The binder, a nanobody, covered a largely helical surface of a CRAL-TRIO domain-containing protein from a viral metagenome, where hydrophobic side chains lay among polar and charged ones. All structures and binding effects described here were predicted, not measured.

Target sequence: MNGIIVDKNIMTIDIITLLNLRSNNISDNTIINHISSFLQSINVLIINIGKTLTISKIEKNLSFIKKIAIMFYSFQDLNIKSCKLINTPSSFSSIFKFVKPLLTKNALDVIEFEAAPKSECLF

Starting nanobody: EVQLVESGGGLVQPGGSLRLSCAASGRTLRDFTMGWFRQAPGQEREFVALISSSDDLTDYSDSAKGRFTISRDNAKNTVYLQMNSLKPEDTGVYFCAAAEDIWDLEIYWGQGTQVTVSS

Co-folded model of the target and the binder:
């Protein structure tokens, strides 16, 4: 599936590409089921946010973002040891900081940023 | 289902102070994480401050720390941003935001109030 790459134990998710699939009428469940099929086999999650992501785009897709979070929350005890967020624009960092108090401690403990200010994965 | 209205913006000189208010209607703010964001012309909206629904824990952007104070009055269903030692770079439209929980996540926004810091 475009926007999801699995190489051995590493999954890479391209957020903008997934949001474009939604705009092209790919169902949220199709995307979620595809990601879910790999969760037991991965240790590292890389989330490519995308520098063009805006607050408006986040808001328009908030229901899908919530479904992604619920999927990872359901697998909270999985083998995922590392969650890296890359290419994070200020819009994402601002929203993430605002919603951070709603996140679980387990999700916060595994997140790290690549070459950017501190921000954290939703899981 | 919740409506947010900001007020208290205006023109102020550098070093001055303003107090912004965000009045809510439709639902009580007691269970919401409340926050303030700002947007300068040509830039994306950025985080300024939050106050959590539990324990009234607060957090601030690096630029706001030590100068701005967020507070809430649940009896008045209102959130405040006290802004002191204002700088020209604080100029922008200030938006109130509300979010309740991750499982029913919805972010409600006000329409914004203009703050201008200029000589």
């Amino acid at each position: 599936m475009n926007g999801i790459i699995v190489d051995k134990n590493i999954m890479t998710i391209d957020i903008i590409t997934l949001l474009n699939l939604r705009s092209n009428n790919i169902s949220d469940n199709t995307i979620i089921n595809h990601i879910s099929s790999f969760l037991q086999s991965i240790n590292v999650l890389i989330i490519n946010i995308g520098k063009t992501l805006t607050i408006s785009k986040i808001e328009k897709n908030l229901s899908f973002i919530k479904k992604i979070a619920i999927m990872f929350y359901s697998f909270q005890d999985l083998n995922i040891k590392s969650c890296k967020l890359i290419n994070t624009p200020s819009s994402f960092s601002s929203i993430f900081k605002f919603v951070k108090p709603l996140l679980t401690k387990n999700a916060l403990d595994v997140i790290e940023f690549e070459a950017a200010p501190k921000s954290e994965c939703l899981f | 289902e919740v409506q947010l209205v900001e007020s208290g913006g205006g023109l102020v000189q550098p070093g001055g102070s303003l107090r912004l208010s965000c009045a809510a209607s439709g639902r009580t703010l007691r269970d919401f994480t409340m926050g303030w964001f700002r947007q300068a012309p040509g830039q994306e909206r950025e985080f300024v401050a939050l106050i959590s629904s539990s324990d009234d824990l607060t957090d601030y952007s690096d630029s706001a720390k030590g100068r701005f104070t967020i507070s809430r009055d649940n009896a008045k269903n209102t959130v405040y941003l006290q802004m002191n030692s204002l700088k020209p770079e604080d100029t922008g439209v200030y938006f109130c935001a509300a979010a309740e929980d991750i499982w029913d996540l919805e972010i409600y926004w006000g329409q914004g109030t203009q703050v201008t810091v200029s000589s």

Residues are numbered sequentially along each chain, not by an antibody scheme. Initially, binder T33, F37, F47, L50, A97 and A99 surrounded target F98. Binder L105 and I107 in CDR3 lay against target L62, and framework W109 hydrogen-bonded to target E59. A script chose the mutations, applying each set to the best binder so far, the parent.

## Variant 1

D104S/I107K scored far below the parent and could not be placed reliably. Binder D104 had only grazed target K66, whereas I107 had rested on target L62 and I95. A charge between those hydrophobic residues was the likelier cost.

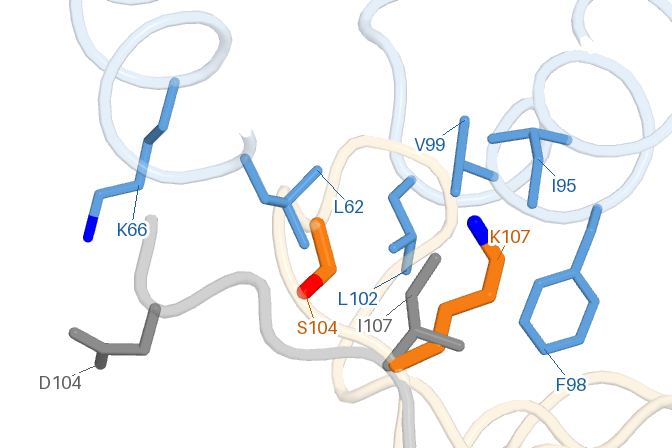
D104S/I107K overlaid on the parent's pose, with old side chains gray, new ones orange and target residues, including L62, K66 and I95, blue. In every panel, a dashed line is a polar contact in that particular model; the text follows the consensus of the predictions, so the two can differ.

## Variant 2

T33N/G35A/L105F scored above the parent and replaced it. In CDR1, N33 added a hydrogen bond to the backbone of target F98, and the new methyl of A35 packed against that residue. Binder F105 kept target L62 and also reached target V99 and L102. Fuller packing probably helped, but the pose shifted and no single mutation could be credited.

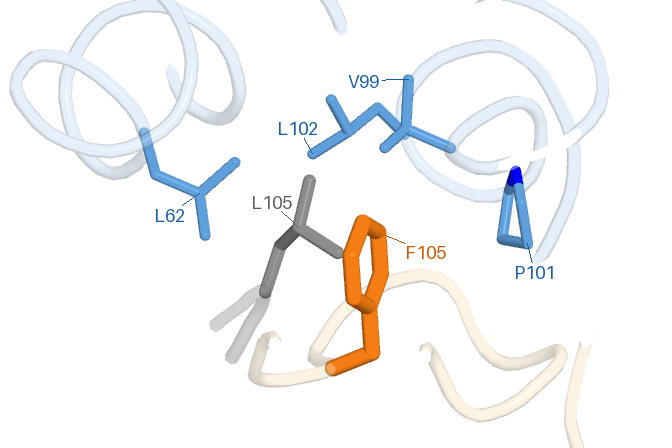
L105F with target L62, V99, P101 and L102.

## Variant 3

N33D/D104Y/F105P scored far below the parent, with no dependable pose. Aspartate could not donate a side-chain hydrogen bond to target F98, and tyrosine could not keep binder D104's salt bridge to target K66. Proline removed an aromatic ring and constrained CDR3. Any of these could have mattered.

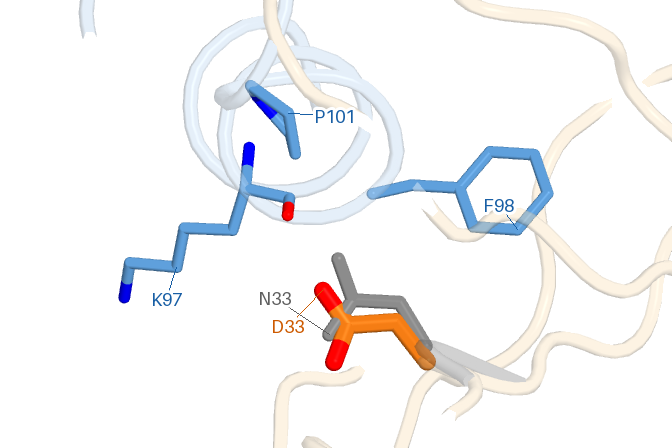
N33D on the parent's pose, near target K97, F98 and P101.

## Variant 4

A99V/W103Y became the parent, scoring above its predecessor. Alanine had touched only target F98, while valine also reached target P101 and L102. Binder Y103 gave up the tryptophan's packing on target I70 and N106, and F105 left target V99 and L102. The valine's added coverage may have outweighed these losses.

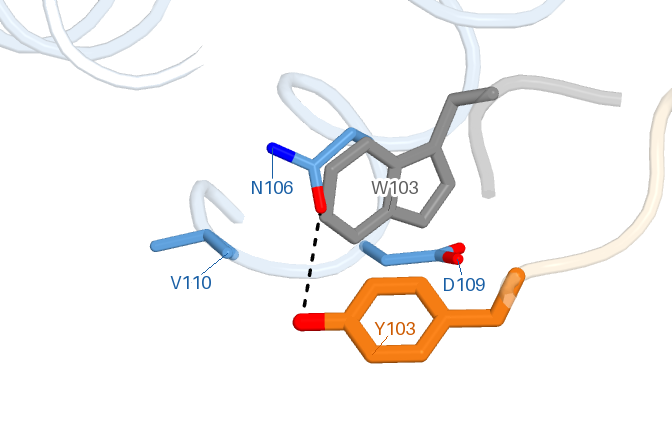
W103Y near target N106, D109 and V110, with the old binder on the new pose.

## Variant 5

With F105H/I107H, the design fell far below the parent and its placement became uncertain. Binder F105 had contacted target K66 and N106, and I107 target E59 and F98. Histidines were perhaps too polar to sustain this CDR3 packing.

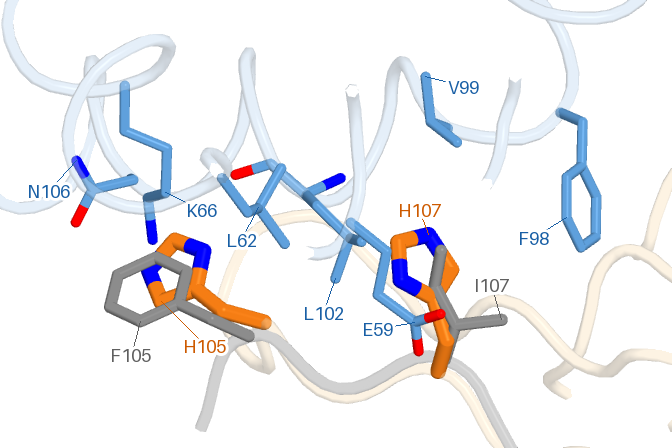
F105H/I107H on the parent's pose, near target E59, K66, F98 and N106.

## Variant 6

V99T/Y103V/I107Y scored far below the parent, and no reliable complex emerged. Threonine kept valine's shape but brought a hydroxyl to a site facing target F98, P101 and L102, while tyrosine may have crowded binder position 107. Binder Y103 had little contact to lose.

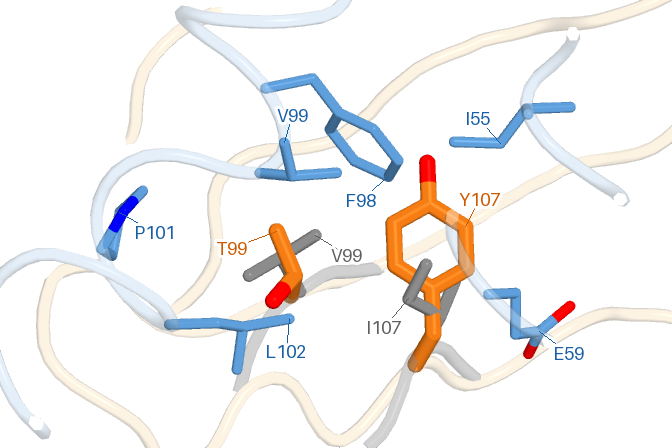
V99T/I107Y on the parent's pose, near target E59, F98, P101 and L102.

## Variant 7

A97F/A98F/I107V came out far below the parent. Binder F97 and V107 still touched target F98, but the phenylalanine at binder position 98 found no steady partner. The pose moved, and binder N33 and A35 lost their packing on target F98, suggesting that added bulk had displaced it.

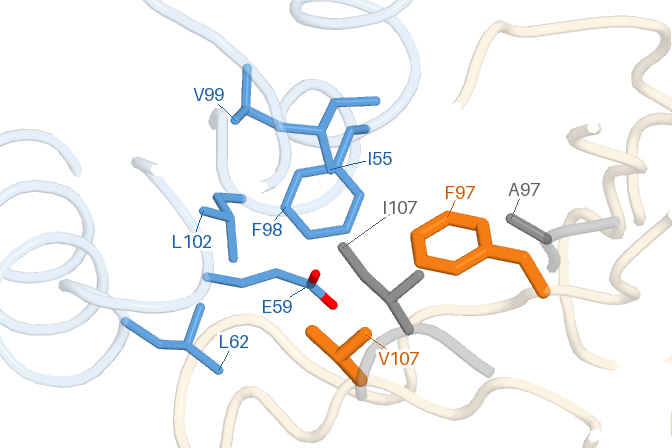
A97F/I107V with target E59, L62 and F98.

## Variant 8

F32Y/V99A/F105L scored below the parent. Binder position 32 made no steady contact with either side chain. In a shifted pose, L105 spread over target L62, K66, V99, L102 and L103, but binder A99 lost target P101 and L102, and N33 lost its hydrogen bond to target K97. The leucine's broader contact apparently did not compensate.

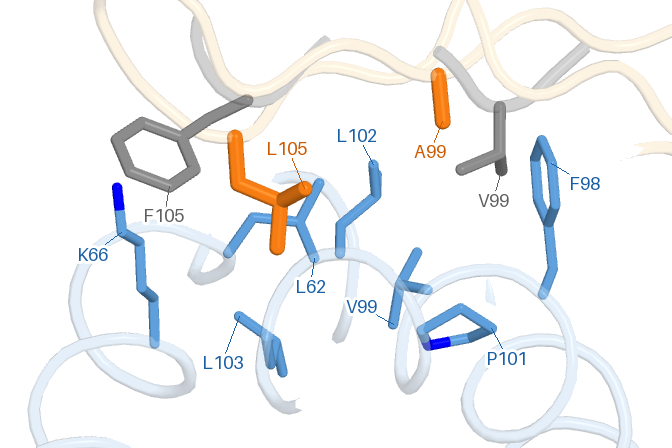
V99A/F105L with target L62, F98, P101 and L102.

## Variant 9

A97Y/V99W left the design far below the parent. Binder Y97 hydrogen-bonded to the backbone of target F98, while W99 kept only target P101. The pose shifted, and binder N33 and A35 again stopped packing against target F98, as though large rings did not fit around it.

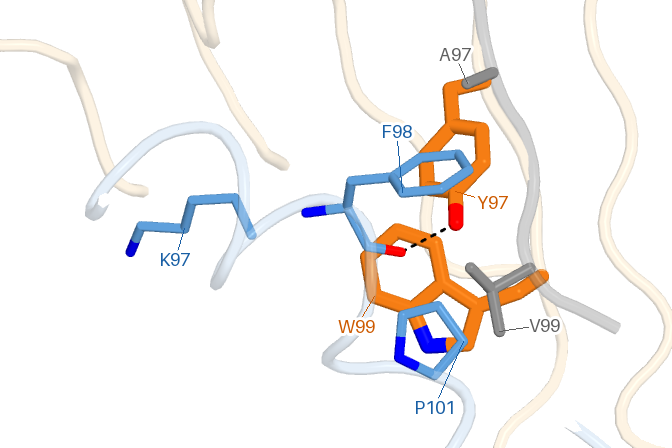
A97Y/V99W near target K97, F98 and P101, with the old binder on the new pose.

## Variant 10

V99L/E100I/F105D scored far below the parent. Binder D105 formed a salt bridge with target K66, and position 100 still lacked steady contact. However, L99 missed target P101, N33 lost its bond to target K97, and framework F47 left target S91 and I95. These losses probably outweighed the new charge pair.

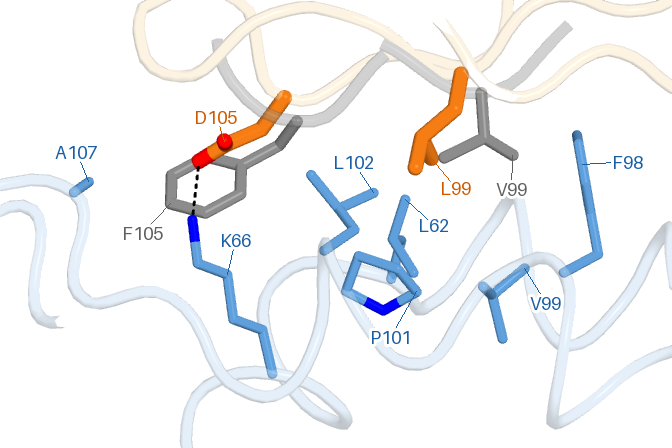
V99L/F105D with target K66, F98, P101 and L102.

## Variant 11

D59N/D101W/Y103N fell far below the parent, without a trustworthy pose. In CDR2, D59 had hydrogen-bonded to target S94, while binder D101 and Y103 had only brushed the surface around target K105. Removing two acids may have been unfavorable against this lysine-bearing face.

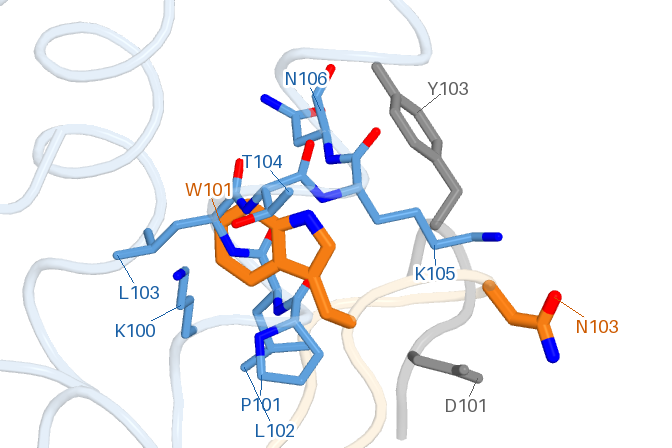
D101W/Y103N on the parent's pose, near target P101, K105 and N106.

## Variant 12

For V99I/I102E, the score was far below the parent's. Binder I99 held target F98 and L102 but lost P101 as the pose shifted, and E102 made no steady contact. Even one extra carbon may have spoiled the fit, although the new charge could also have contributed.

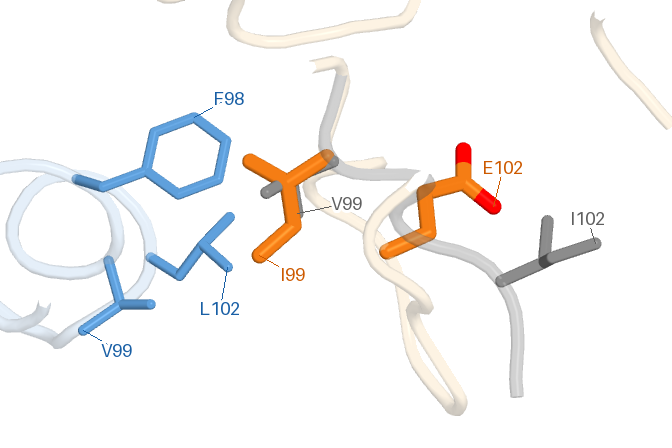
V99I/I102E near target F98, V99 and L102, with the old binder on the new pose.

## Variant 13

A35S/D59L/D101Y scored far below the parent, and its binding mode was unresolved. Leucine could not keep the hydrogen bond from binder position 59 to target S94, serine added polarity beside target F98, and tyrosine enlarged a peripheral residue. Their effects could not be separated.

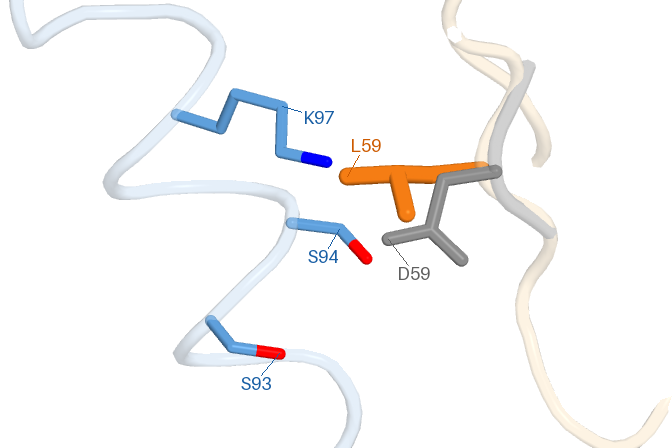
D59L on the parent's pose, near target S93, S94 and K97.

## Variant 14

L50F/Y103L/I107V ended far below the parent and gave no reliable placement. Binder L50 had packed against target K97 and F98, and I107 against target E59 and F98. Both stayed hydrophobic, which suggested that size and shape mattered too.

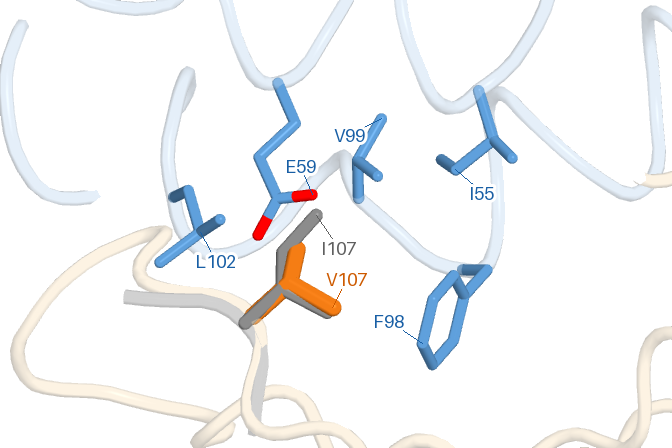
I107V on the parent's pose, near target I55, E59 and F98.

## Variant 15

D59E/Y103M scored far below the parent. Binder E59 preserved the hydrogen bond and packing with target S94, and M103 lost only glancing contact with target K66 and K105. The contacts did not explain so large a drop.

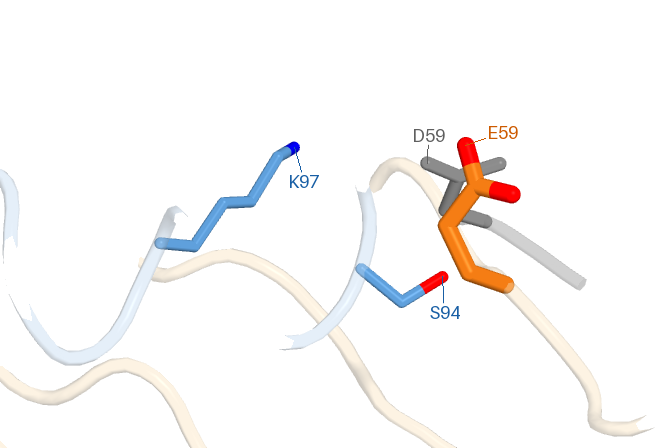
D59E with target S94 and K97.

## Variant 16

N33Q/A35T/D101N put the design far below the parent, with no credible pose. Binder N33 had hydrogen-bonded to the backbone of target K97 and F98, and A35 had packed against the latter. Larger side chains plausibly disturbed this close CDR1 fit, whereas binder D101 had been peripheral.

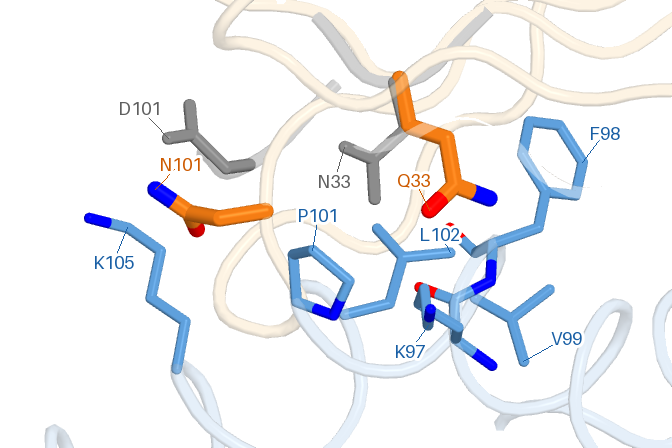
N33Q/D101N on the parent's pose, near target K97, F98, P101 and K105.

## Variant 17

I102Y/F105Y/E106K scored above the parent and was carried forward. Binder Y102 had no steady contact, and Y105 exchanged packing on target K66 and N106 for a light touch on target L62 and L102. Binder K106, like the glutamate before it, only grazed target L102. These contacts left the gain unexplained.

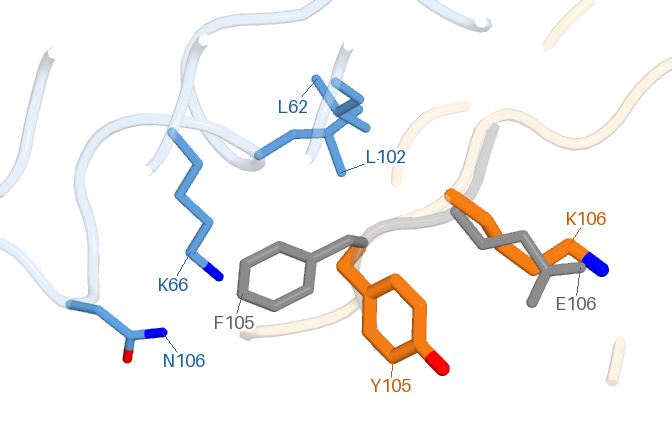
F105Y/E106K with target L62, K66, L102 and N106.

## Variant 18

N33M/A98L/Y105V scored far below the parent. Binder M33 packed against target F98, P101 and L102 but lost the asparagine's hydrogen bonds. In the shifted pose, V105 met target L62 and S63, and L98 had no steady partner. Added hydrophobic contact seemingly could not replace the polar anchor.

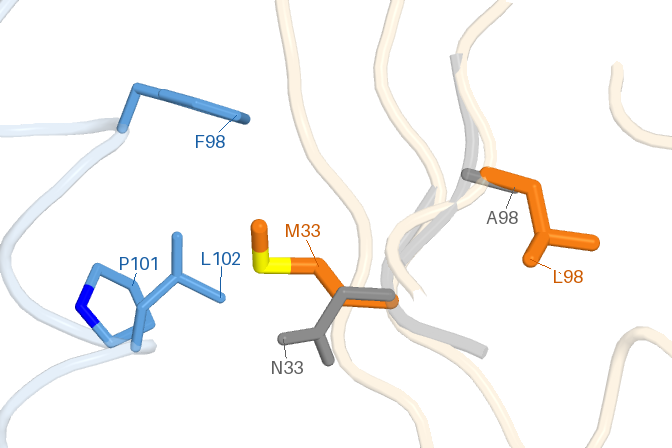
N33M/A98L near target F98, P101 and L102, with the old binder on the new pose.

## The resulting design

Variant 17 was the best overall, carrying T33N/G35A/A99V/I102Y/W103Y/L105Y/E106K relative to the start. It scored far above the starting nanobody, and its interface was predicted with moderate confidence.

Final sequence: EVQLVESGGGLVQPGGSLRLSCAASGRTLRDFNMAWFRQAPGQEREFVALISSSDDLTDYSDSAKGRFTISRDNAKNTVYLQMNSLKPEDTGVYFCAAVEDYYDYKIYWGQGTQVTVSS

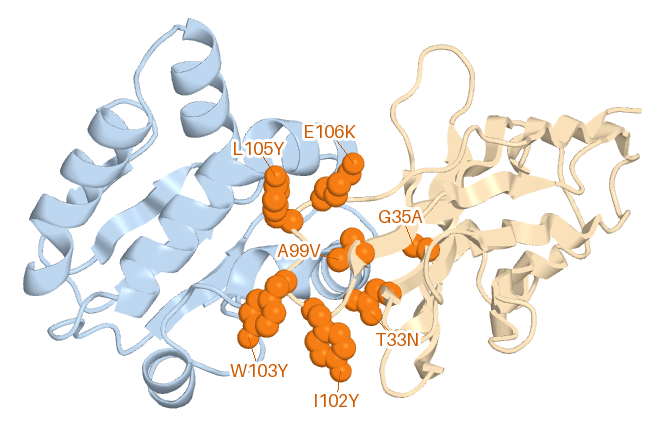
The final complex, with the target pale blue, the binder pale orange and side chains that differ from the start as orange spheres.

The predictions favored a snug enclosure of target F98, formed by small binder A35 and A97 and aliphatic L50, V99 and I107. Among the posed variants, only valine at binder position 99 spanned target F98, P101 and L102. Framework aromatics extended the interface, with F37 and W109 on target I55 and F47 on target S91, S94 and I95. Polar anchors came from binder N33 to the backbone of target K97 and F98, binder D59 to target S94 and K97, and binder W109 to target E59. Binder positions 102, 103 and 105 accepted tyrosine with little contact.

The predictions disfavored bulk at binder positions 97 and 98, and any tested replacement of binder N33, A35, D59, V99 or I107, even a conservative one. Because every variant combined mutations, these preferences for individual positions remained inferences.